A binder at this site on the HTH marR-type domain-containing protein from Micromonosporaceae faced a mixed chemical problem: covering a helix face of small side chains and an adjoining loop while accommodating both acids and bases around them.

Target sequence: MSDDLLDDPRLTAVGLFFEVHTGLNARFAAQLCEHGLSPVEFEVLMRLARSPDRQLRMTDLASQTSLSTSGVTRVVDRMERDRYIARRACSSDRRSSYAVITQSGLTKLEQILPGHLALVEEWFTGRLPGDQLATVLDALRTIRDAVNPGATAGSSLGDSDRASHSRPRPEEQSDGAEPSGDAAERLVVEV

Starting minibinder, 63 residues: QEMSDSEFVKEAYRLFKKIAKKYAGDNPEIKLILMVGFIFGLEYFQQNGLEDEFIKFLKSLLQ

A model of the two together, with the target as the first chain:
């Protein structure tokens, strides 16, 4: 392999992204663990709390978190034992179920979020001028839509602000069955 | 089996803080490396139902 390949600036670009992610993740995880949640448990709670009706189909939750079906089931099982999540059967598809955040889960998030958001401001959103932050977020959204479109599975809230073409077709969506699938704001759950 | 999943995470992190103090002291880069390993271990052992084994392992690092 030539030295030109080892000096390729694309290696620097991807390295910087992972270095930033690693540093942020470690700081956020420390605060979450103080509150008795692993990072994946917090992500699951946040995605439910920010989804319409405070729920997601288990398959959509797996897609959003990039977990296998068995992986998301194990996380939900743990959180159900701690009463932060409940399951609800899907009346339109007996093979599927919803994970639903409980009032206890919402109360847990209320305890965590002030300190968590202070860390986000200190280490991420407060490090850049507002226009530069907006540019970075737009760029990250563009890349995420190509490499991890499942991060918004079952949610149209972030996609539908702009009358997005990704809105579900009418025959898949009845007036009462899936109340829009509109999802939580993306900023907290980009991991 | 008596410890809730939230109590497990808190206890594991309590032990981890002692380990980080012992091996990293105040060095932030060593603390970061140790925290990455801790997050990975926490998720791996929790996803495999090996919480008691993870606690035992963490305690062994403090001996």
């Amino acid at each position: 392999m030539s030295d030109d390949l080892l000096d390729d600036p694309r290696l620097t670009a991807v390295g910087l992204f992972f270095e930033v992610h690693t540093g942020l993740n470690a700081r956020f995880a420390a605060q979450l663990c103080e509150h008795g949640l692993s990072p994946v448990e917090f992500e699951v709670l946040m995605r439910l709390a920010r989804s319409p009706d405070r729920q997601l189909r288990m398959t959509d939750l797996a897609s959003q978190t990039s977990l296998s079906t068995s992986g998301v089931t194990r996380v939900v099982d743990r959180m159900e034992r701690d009463r932060y999540i409940a399951r609800r059967a899907c009346s339109s598809d007996r093979r599927s179920s919803y994970a639903v955040i409980t009032q206890s889960g919402l109360t847990k998030l209320e305890q965590i979020l002030p300190g968590h958001l202070a860390l986000v401001e200190e280490w991420f959103t407060g490090r850049l001028p507002g226009d530069q932050l907006a540019t970075v977020l737009d760029a990250l959204r563009t890349i995420r839509d190509a490499v991890n479109p499942g991060a918004t599975a079952g949610s149209s809230l972030g996609d539908s602000d702009r009358a997005s073409h990704s809105r579900p077709r009418p025959e898949e969506q009845s007036d009462g069955a899936e109340p829009s699938g509109d999802a939580a704001e993306r900023l907290v759950v980009e991991v | 089996q008596e410890m809730s999943d939230s109590e497990f995470v808190k206890e594991a992190y309590r032990l981890f803080k002692k380990i980080a103090k012992k091996y990293a002291g105040d060095n932030p880069e060593i603390k970061l490396i140790l925290m990455v390993g801790f997050i990975f271990g926490l998720e791996y052992f929790q996803q495999n139902g090996l919480e008691d084994e993870f606690i035992k392992f963490l305690k062994s690092l403090l001996q």

All structures and binding effects described here came from computation, not measurement. Each step altered the parent sequence, meaning the best design up to that point, and substitutions were carried forward only where stated.

In step 1, scoring of K17R with M35I placed the variant far below the parent sequence in predicted binding. Binder K17, in helix 1, had formed a salt bridge with target E34, and binder M35, in helix 2, had covered target A26, A29 and A30. The variant could not be positioned reliably, so its contacts offered no explanation.

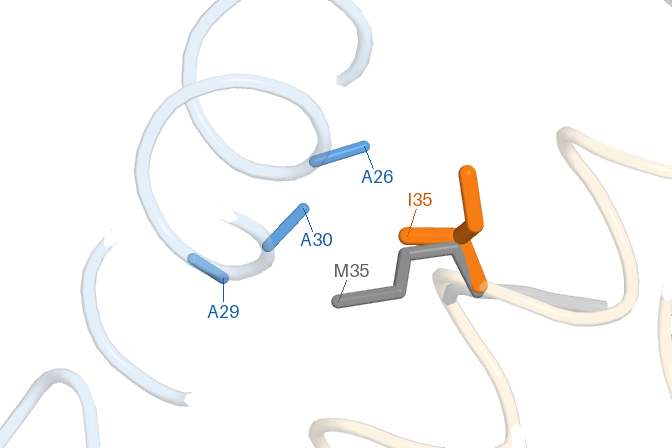
M35I, overlaid on the parent's pose near target A26, A29 and A30, with the old side chain gray, the new one orange and target residues blue. Throughout, dashed lines are the polar contacts of just the one model drawn; the text counts only contacts that most of the models share.

In step 2, predicted affinity following S6E and Q47D was higher, and both were kept. Binder E6 retained a backbone hydrogen bond to target D82 and, despite lying near that acid, added a salt bridge to K108 and a hydrogen bond to Y84. Binder D47 exchanged hydrogen bonds to target G71 and R78 for a salt bridge with R74. Pairing acids with target bases probably helped, although neither substitution was tested alone.

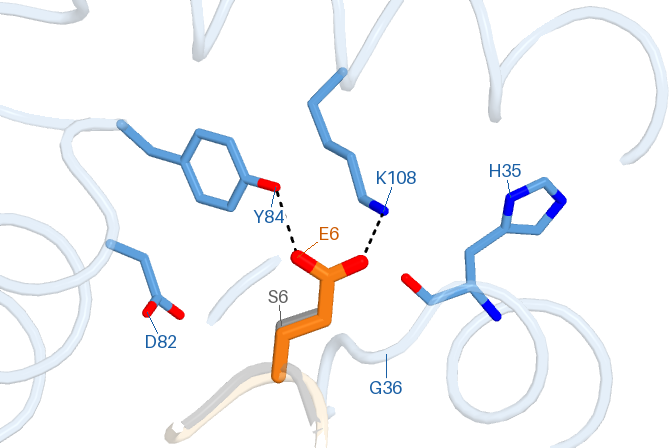
S6E beside target G36, D82, Y84 and K108.

When K10Y was introduced in step 3, modelled binding declined sharply. The lysine had rested against target loop residues H35 and G36, whereas the tyrosine lay on E34. Losing the loop contact apparently cost more than was gained by removing a positive charge near target K108.

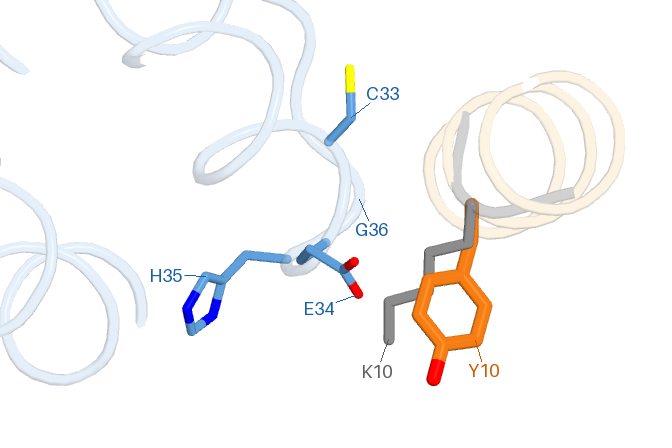
K10Y beside target E34, H35 and G36.

With D5S, in step 4, the binder was expected to bind more tightly, and this became the parent sequence. The aspartate, early in helix 1, had paired with target R81 but sat close to D82. Serine instead hydrogen-bonded to target E41 and, through its backbone, to D82. A small neutral hydroxyl seemed better suited to these acidic neighbours.

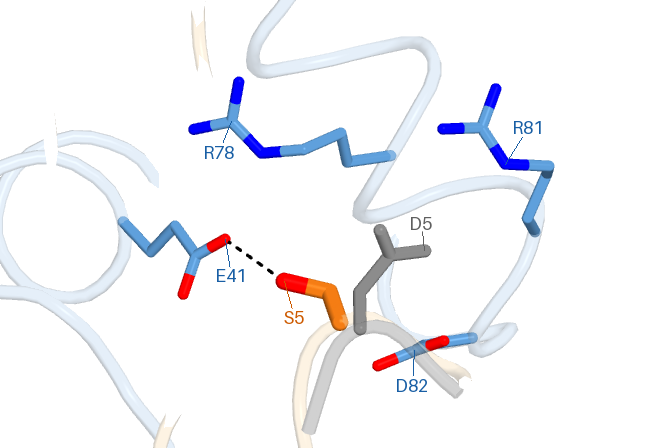
D5S among target E41, R78, R81 and D82.

In step 5, V9W with Q46A was predicted to fall far below the parent sequence. Binder V9 had nestled against target C33, G36 and L37, while binder Q46 had hydrogen-bonded to target E41 and R78. No dependable bound arrangement emerged, so crowding by the tryptophan remained only a conjecture.

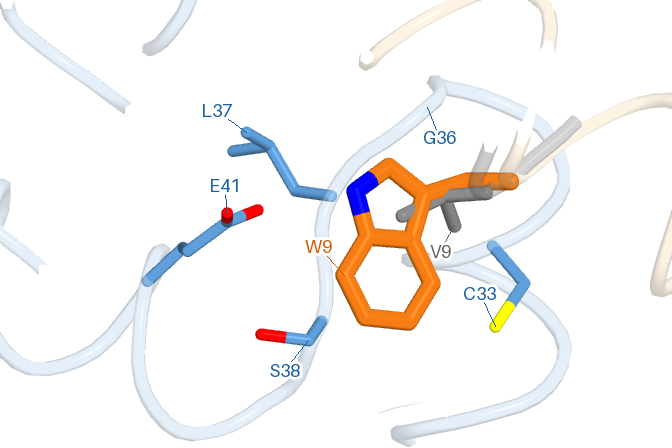
V9W near target C33, G36 and L37.

In step 6, computed affinity following G41A and Q46M rose, and both were carried forward. Binder M46 gave up the glutamine's hydrogen bond to target E41 and lay along S38 and R78, while binder E43 gained a hydrogen bond to target S38. Binder position 41 made no lasting target contact before or after. Methionine packing, stabilization of helix 2 by alanine, or both could have accounted for the gain.

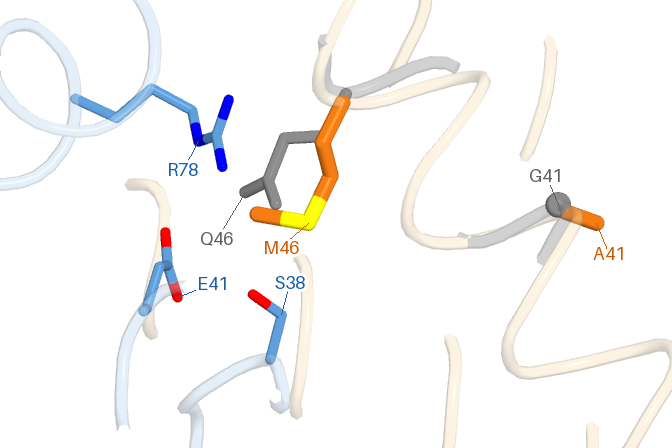
Q46M and G41A with target S38, E41 and R78.

When I39L and L42A were introduced in step 7, predicted binding declined. Binder L39 kept the contact with target A29 and also reached P39, but binder A42 lost the leucine's contact with target S38. The added packing may not have compensated for the shortened side chain.

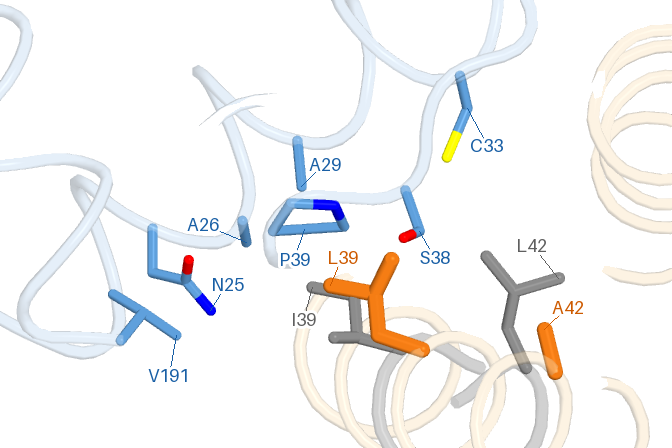
I39L and L42A near target A29, S38 and P39.

With K17R and I39V, in step 8, the binder was expected to bind less tightly. The salt bridge from binder K17 to target E34, absent after step 2 but present again in this parent, was not reproduced by arginine. The smaller valine touched target P39 instead of A29. Either change could have been responsible.

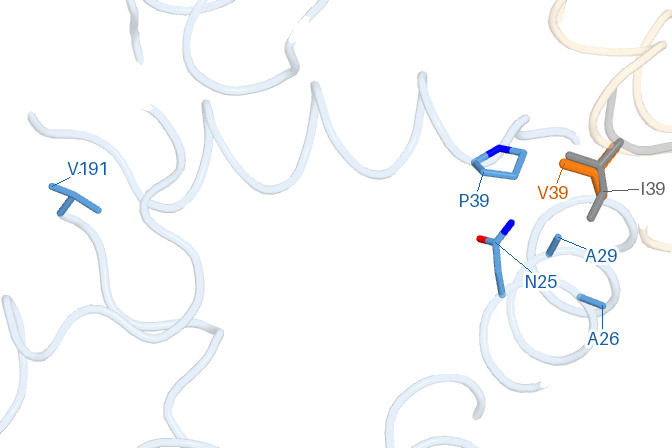
I39V near target A26, A29 and P39.

In step 9, V9N with Y44A ranked far below the parent sequence in predicted binding. The asparagine hydrogen-bonded to target E41 and the G36 backbone but lost the valine's contact with C33. Those bonds may not have repaid the cost of burying an amide. Binder position 44 had no persistent target contact in either form, though an effect on the fold was possible.

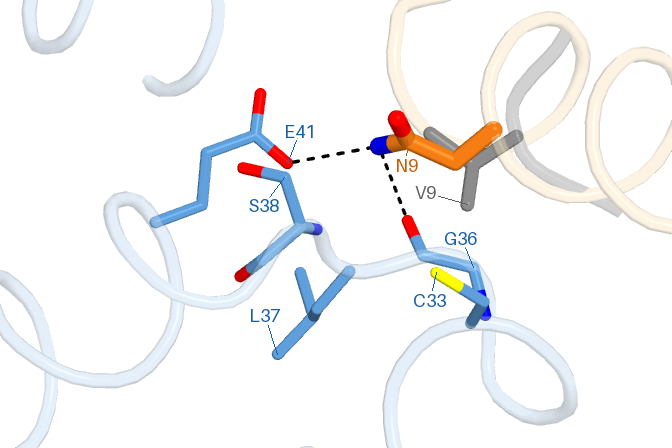
V9N among target C33, G36, L37 and E41.

In step 10, modelled affinity following E6H and M46K was much lower. The histidine still touched target G36 but lost the bonds to D82, Y84 and K108. The lysine gained a salt bridge with target E41 while bringing positive charge close to R78. Lost polar bonds and new repulsion plausibly both contributed.

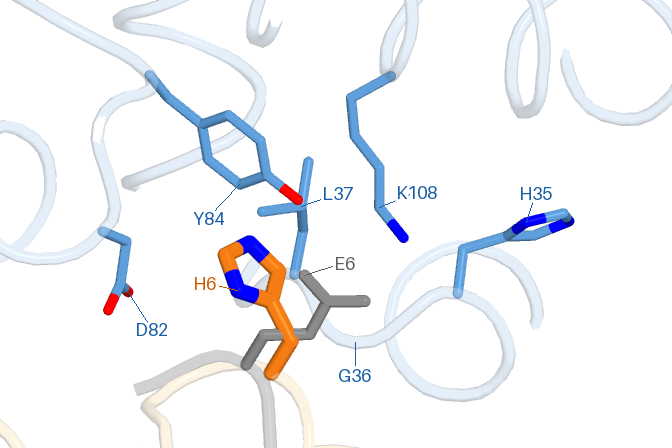
E6H beside target G36, D82, Y84 and K108.

When V9A was introduced alone in step 11, predicted binding fell steeply. Alanine still met target G36 and L37 but no longer reached C33. Together with the tryptophan and asparagine variants, this suggested a requirement for a nonpolar side chain of about valine's size.

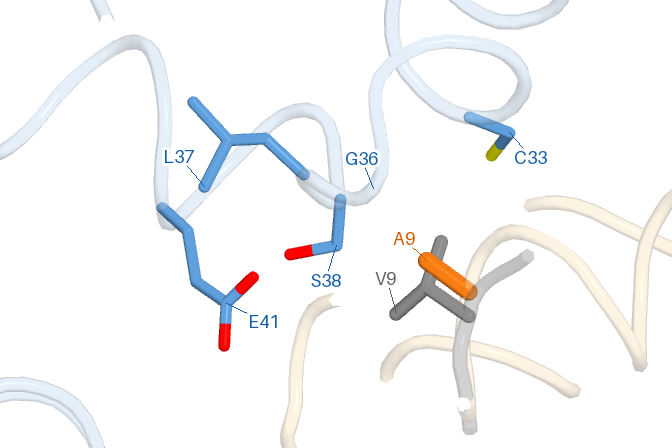
V9A against target C33, G36 and L37.

With K10A, in step 12, the binder was expected to bind far less tightly. Alanine only grazed target C33 and G36, where lysine had lain along H35 and G36. As with tyrosine, the loop packing was lost, implying that lysine's long, flexible chain mattered here.

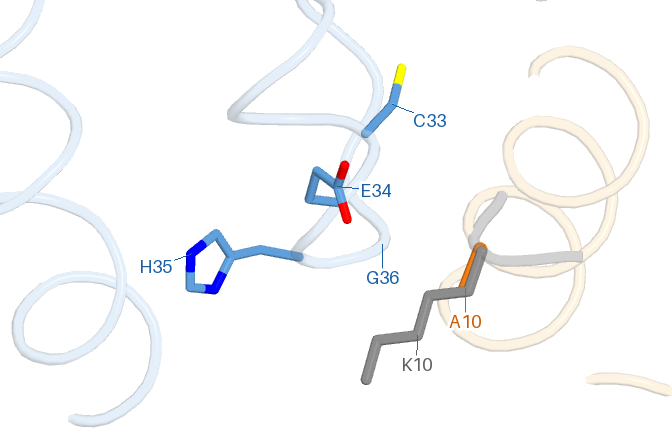
K10A beside target C33, H35 and G36.

In step 13, scoring put E6Q with L42N far below the parent sequence in predicted affinity. Glutamine preserved most of the glutamate's contacts, but the salt bridge to target K108 became a hydrogen bond. Asparagine scarcely reached target S38, which the leucine had covered. The effects of lost charge and lost packing could not be separated.

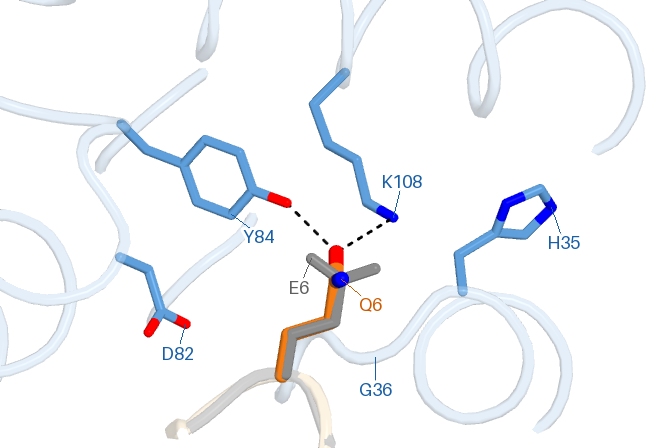
E6Q beside target D82, Y84 and K108.

In step 14, computed affinity following K10Y and K17V was much lower. Tyrosine again left target H35 and G36 for E34, and valine could not replace the lysine's salt bridge to that residue. Because K10Y alone had already been very costly, the valine's share was unclear.

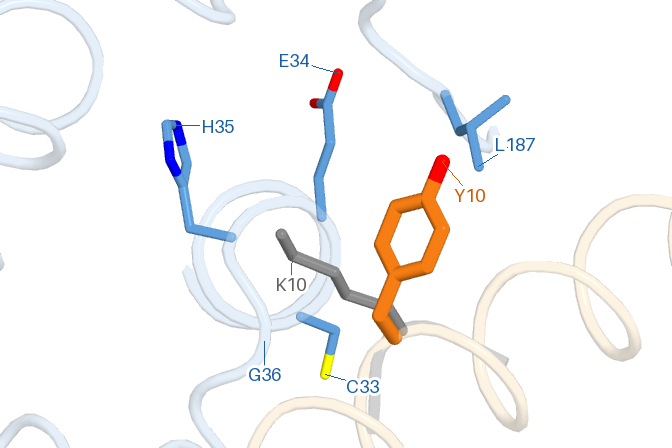
K10Y near target C33, E34, H35 and G36.

When E6N and I39F were introduced in step 15, modelled binding dropped sharply. Asparagine bonded to the backbone of target H35 and G36 instead of reaching Y84 and K108. Phenylalanine spread over target A26, A29, A30 and C33, but binder M35 and L42 lost packing, suggesting that the ring partly displaced its neighbours.

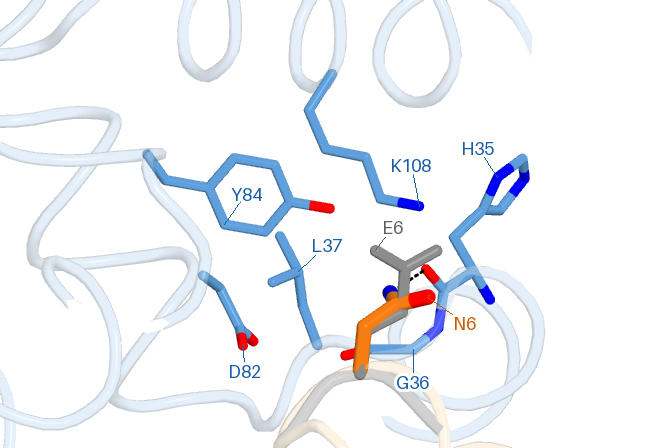
E6N beside target H35, G36, Y84 and K108.

With E43W and D47W, in step 16, much weaker binding was expected. Binder E43 had hydrogen-bonded to target S38 and the V40 backbone, whereas its replacement only brushed V40. Binder W47 leaned on target G71 without the salt bridge to R74. Aromatic bulk appeared a poor exchange for these polar interactions.

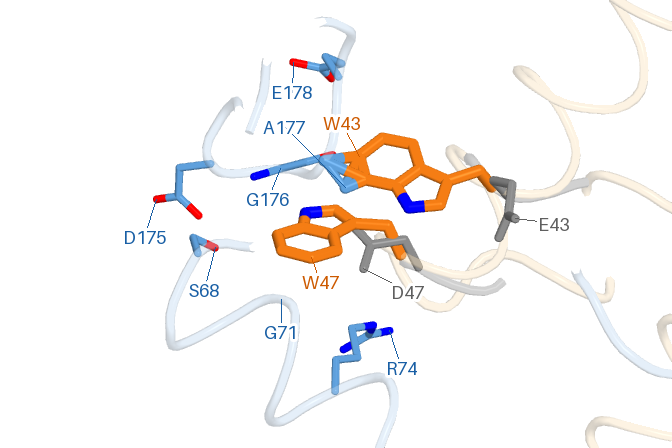
D47W and E43W with target S68, G71 and R74.

In step 17, S4T with I39L fell below the parent sequence in predicted binding. Binder position 4, in a loop, only skimmed target D82 with either residue. Leucine again touched target A29 and P39 and, as in step 7, binder L42 lost target S38 and binder E43 lost its bond to the target V40 backbone. The recurrence hinted at a shift of helix 2, although I39L was never tested alone.

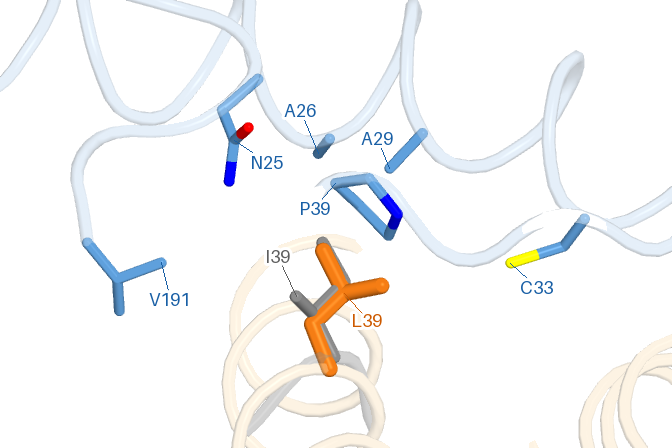
I39L near target A29, C33 and P39.

The best design overall was that of step 6, which carried D5S, S6E, G41A, Q46M and Q47D. It was predicted to bind far better than the starting design, and its interface was modelled with confidence.

Final sequence: QEMSSEEFVKEAYRLFKKIAKKYAGDNPEIKLILMVGFIFALEYFMDNGLEDEFIKFLKSLLQ

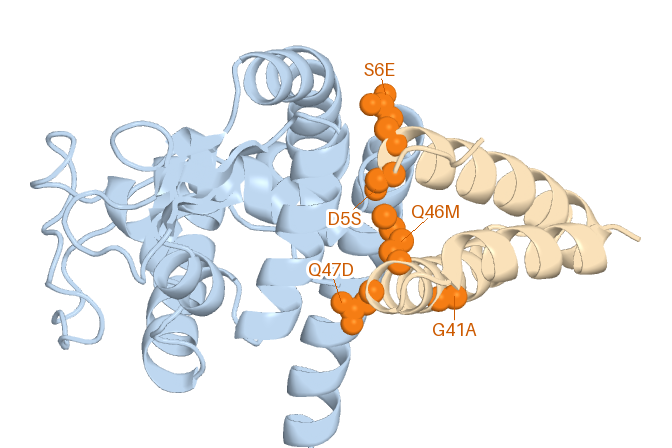
The final complex, with the target pale blue, the binder pale orange and side chains differing from the start as orange spheres.

On binder helix 1, the predictions favored a small neutral hydrogen-bonding residue at position 5, near target E41 and D82, and glutamate at 6, reaching target Y84 and K108. They also favored valine at 9 and lysine at 10 against target C33 to L37. Single substitutions supported binder positions 5, 9 and 10, whereas the other preferences rested on paired changes. Binder Y13, never varied, and K17 completed this face around target E34.

On binder helix 2, the favored design placed nonpolar M35, I39, L42 and M46 along the target's alanine patch, S38 and R78, with an acid at 43 for target S38 and V40 and another at 47 for target R74. The predictions argued against resizing binder V9 or making it polar, removing binder K10 from the target loop, and trading the binder's acids at 6, 43 and 47 for neutral or aromatic side chains.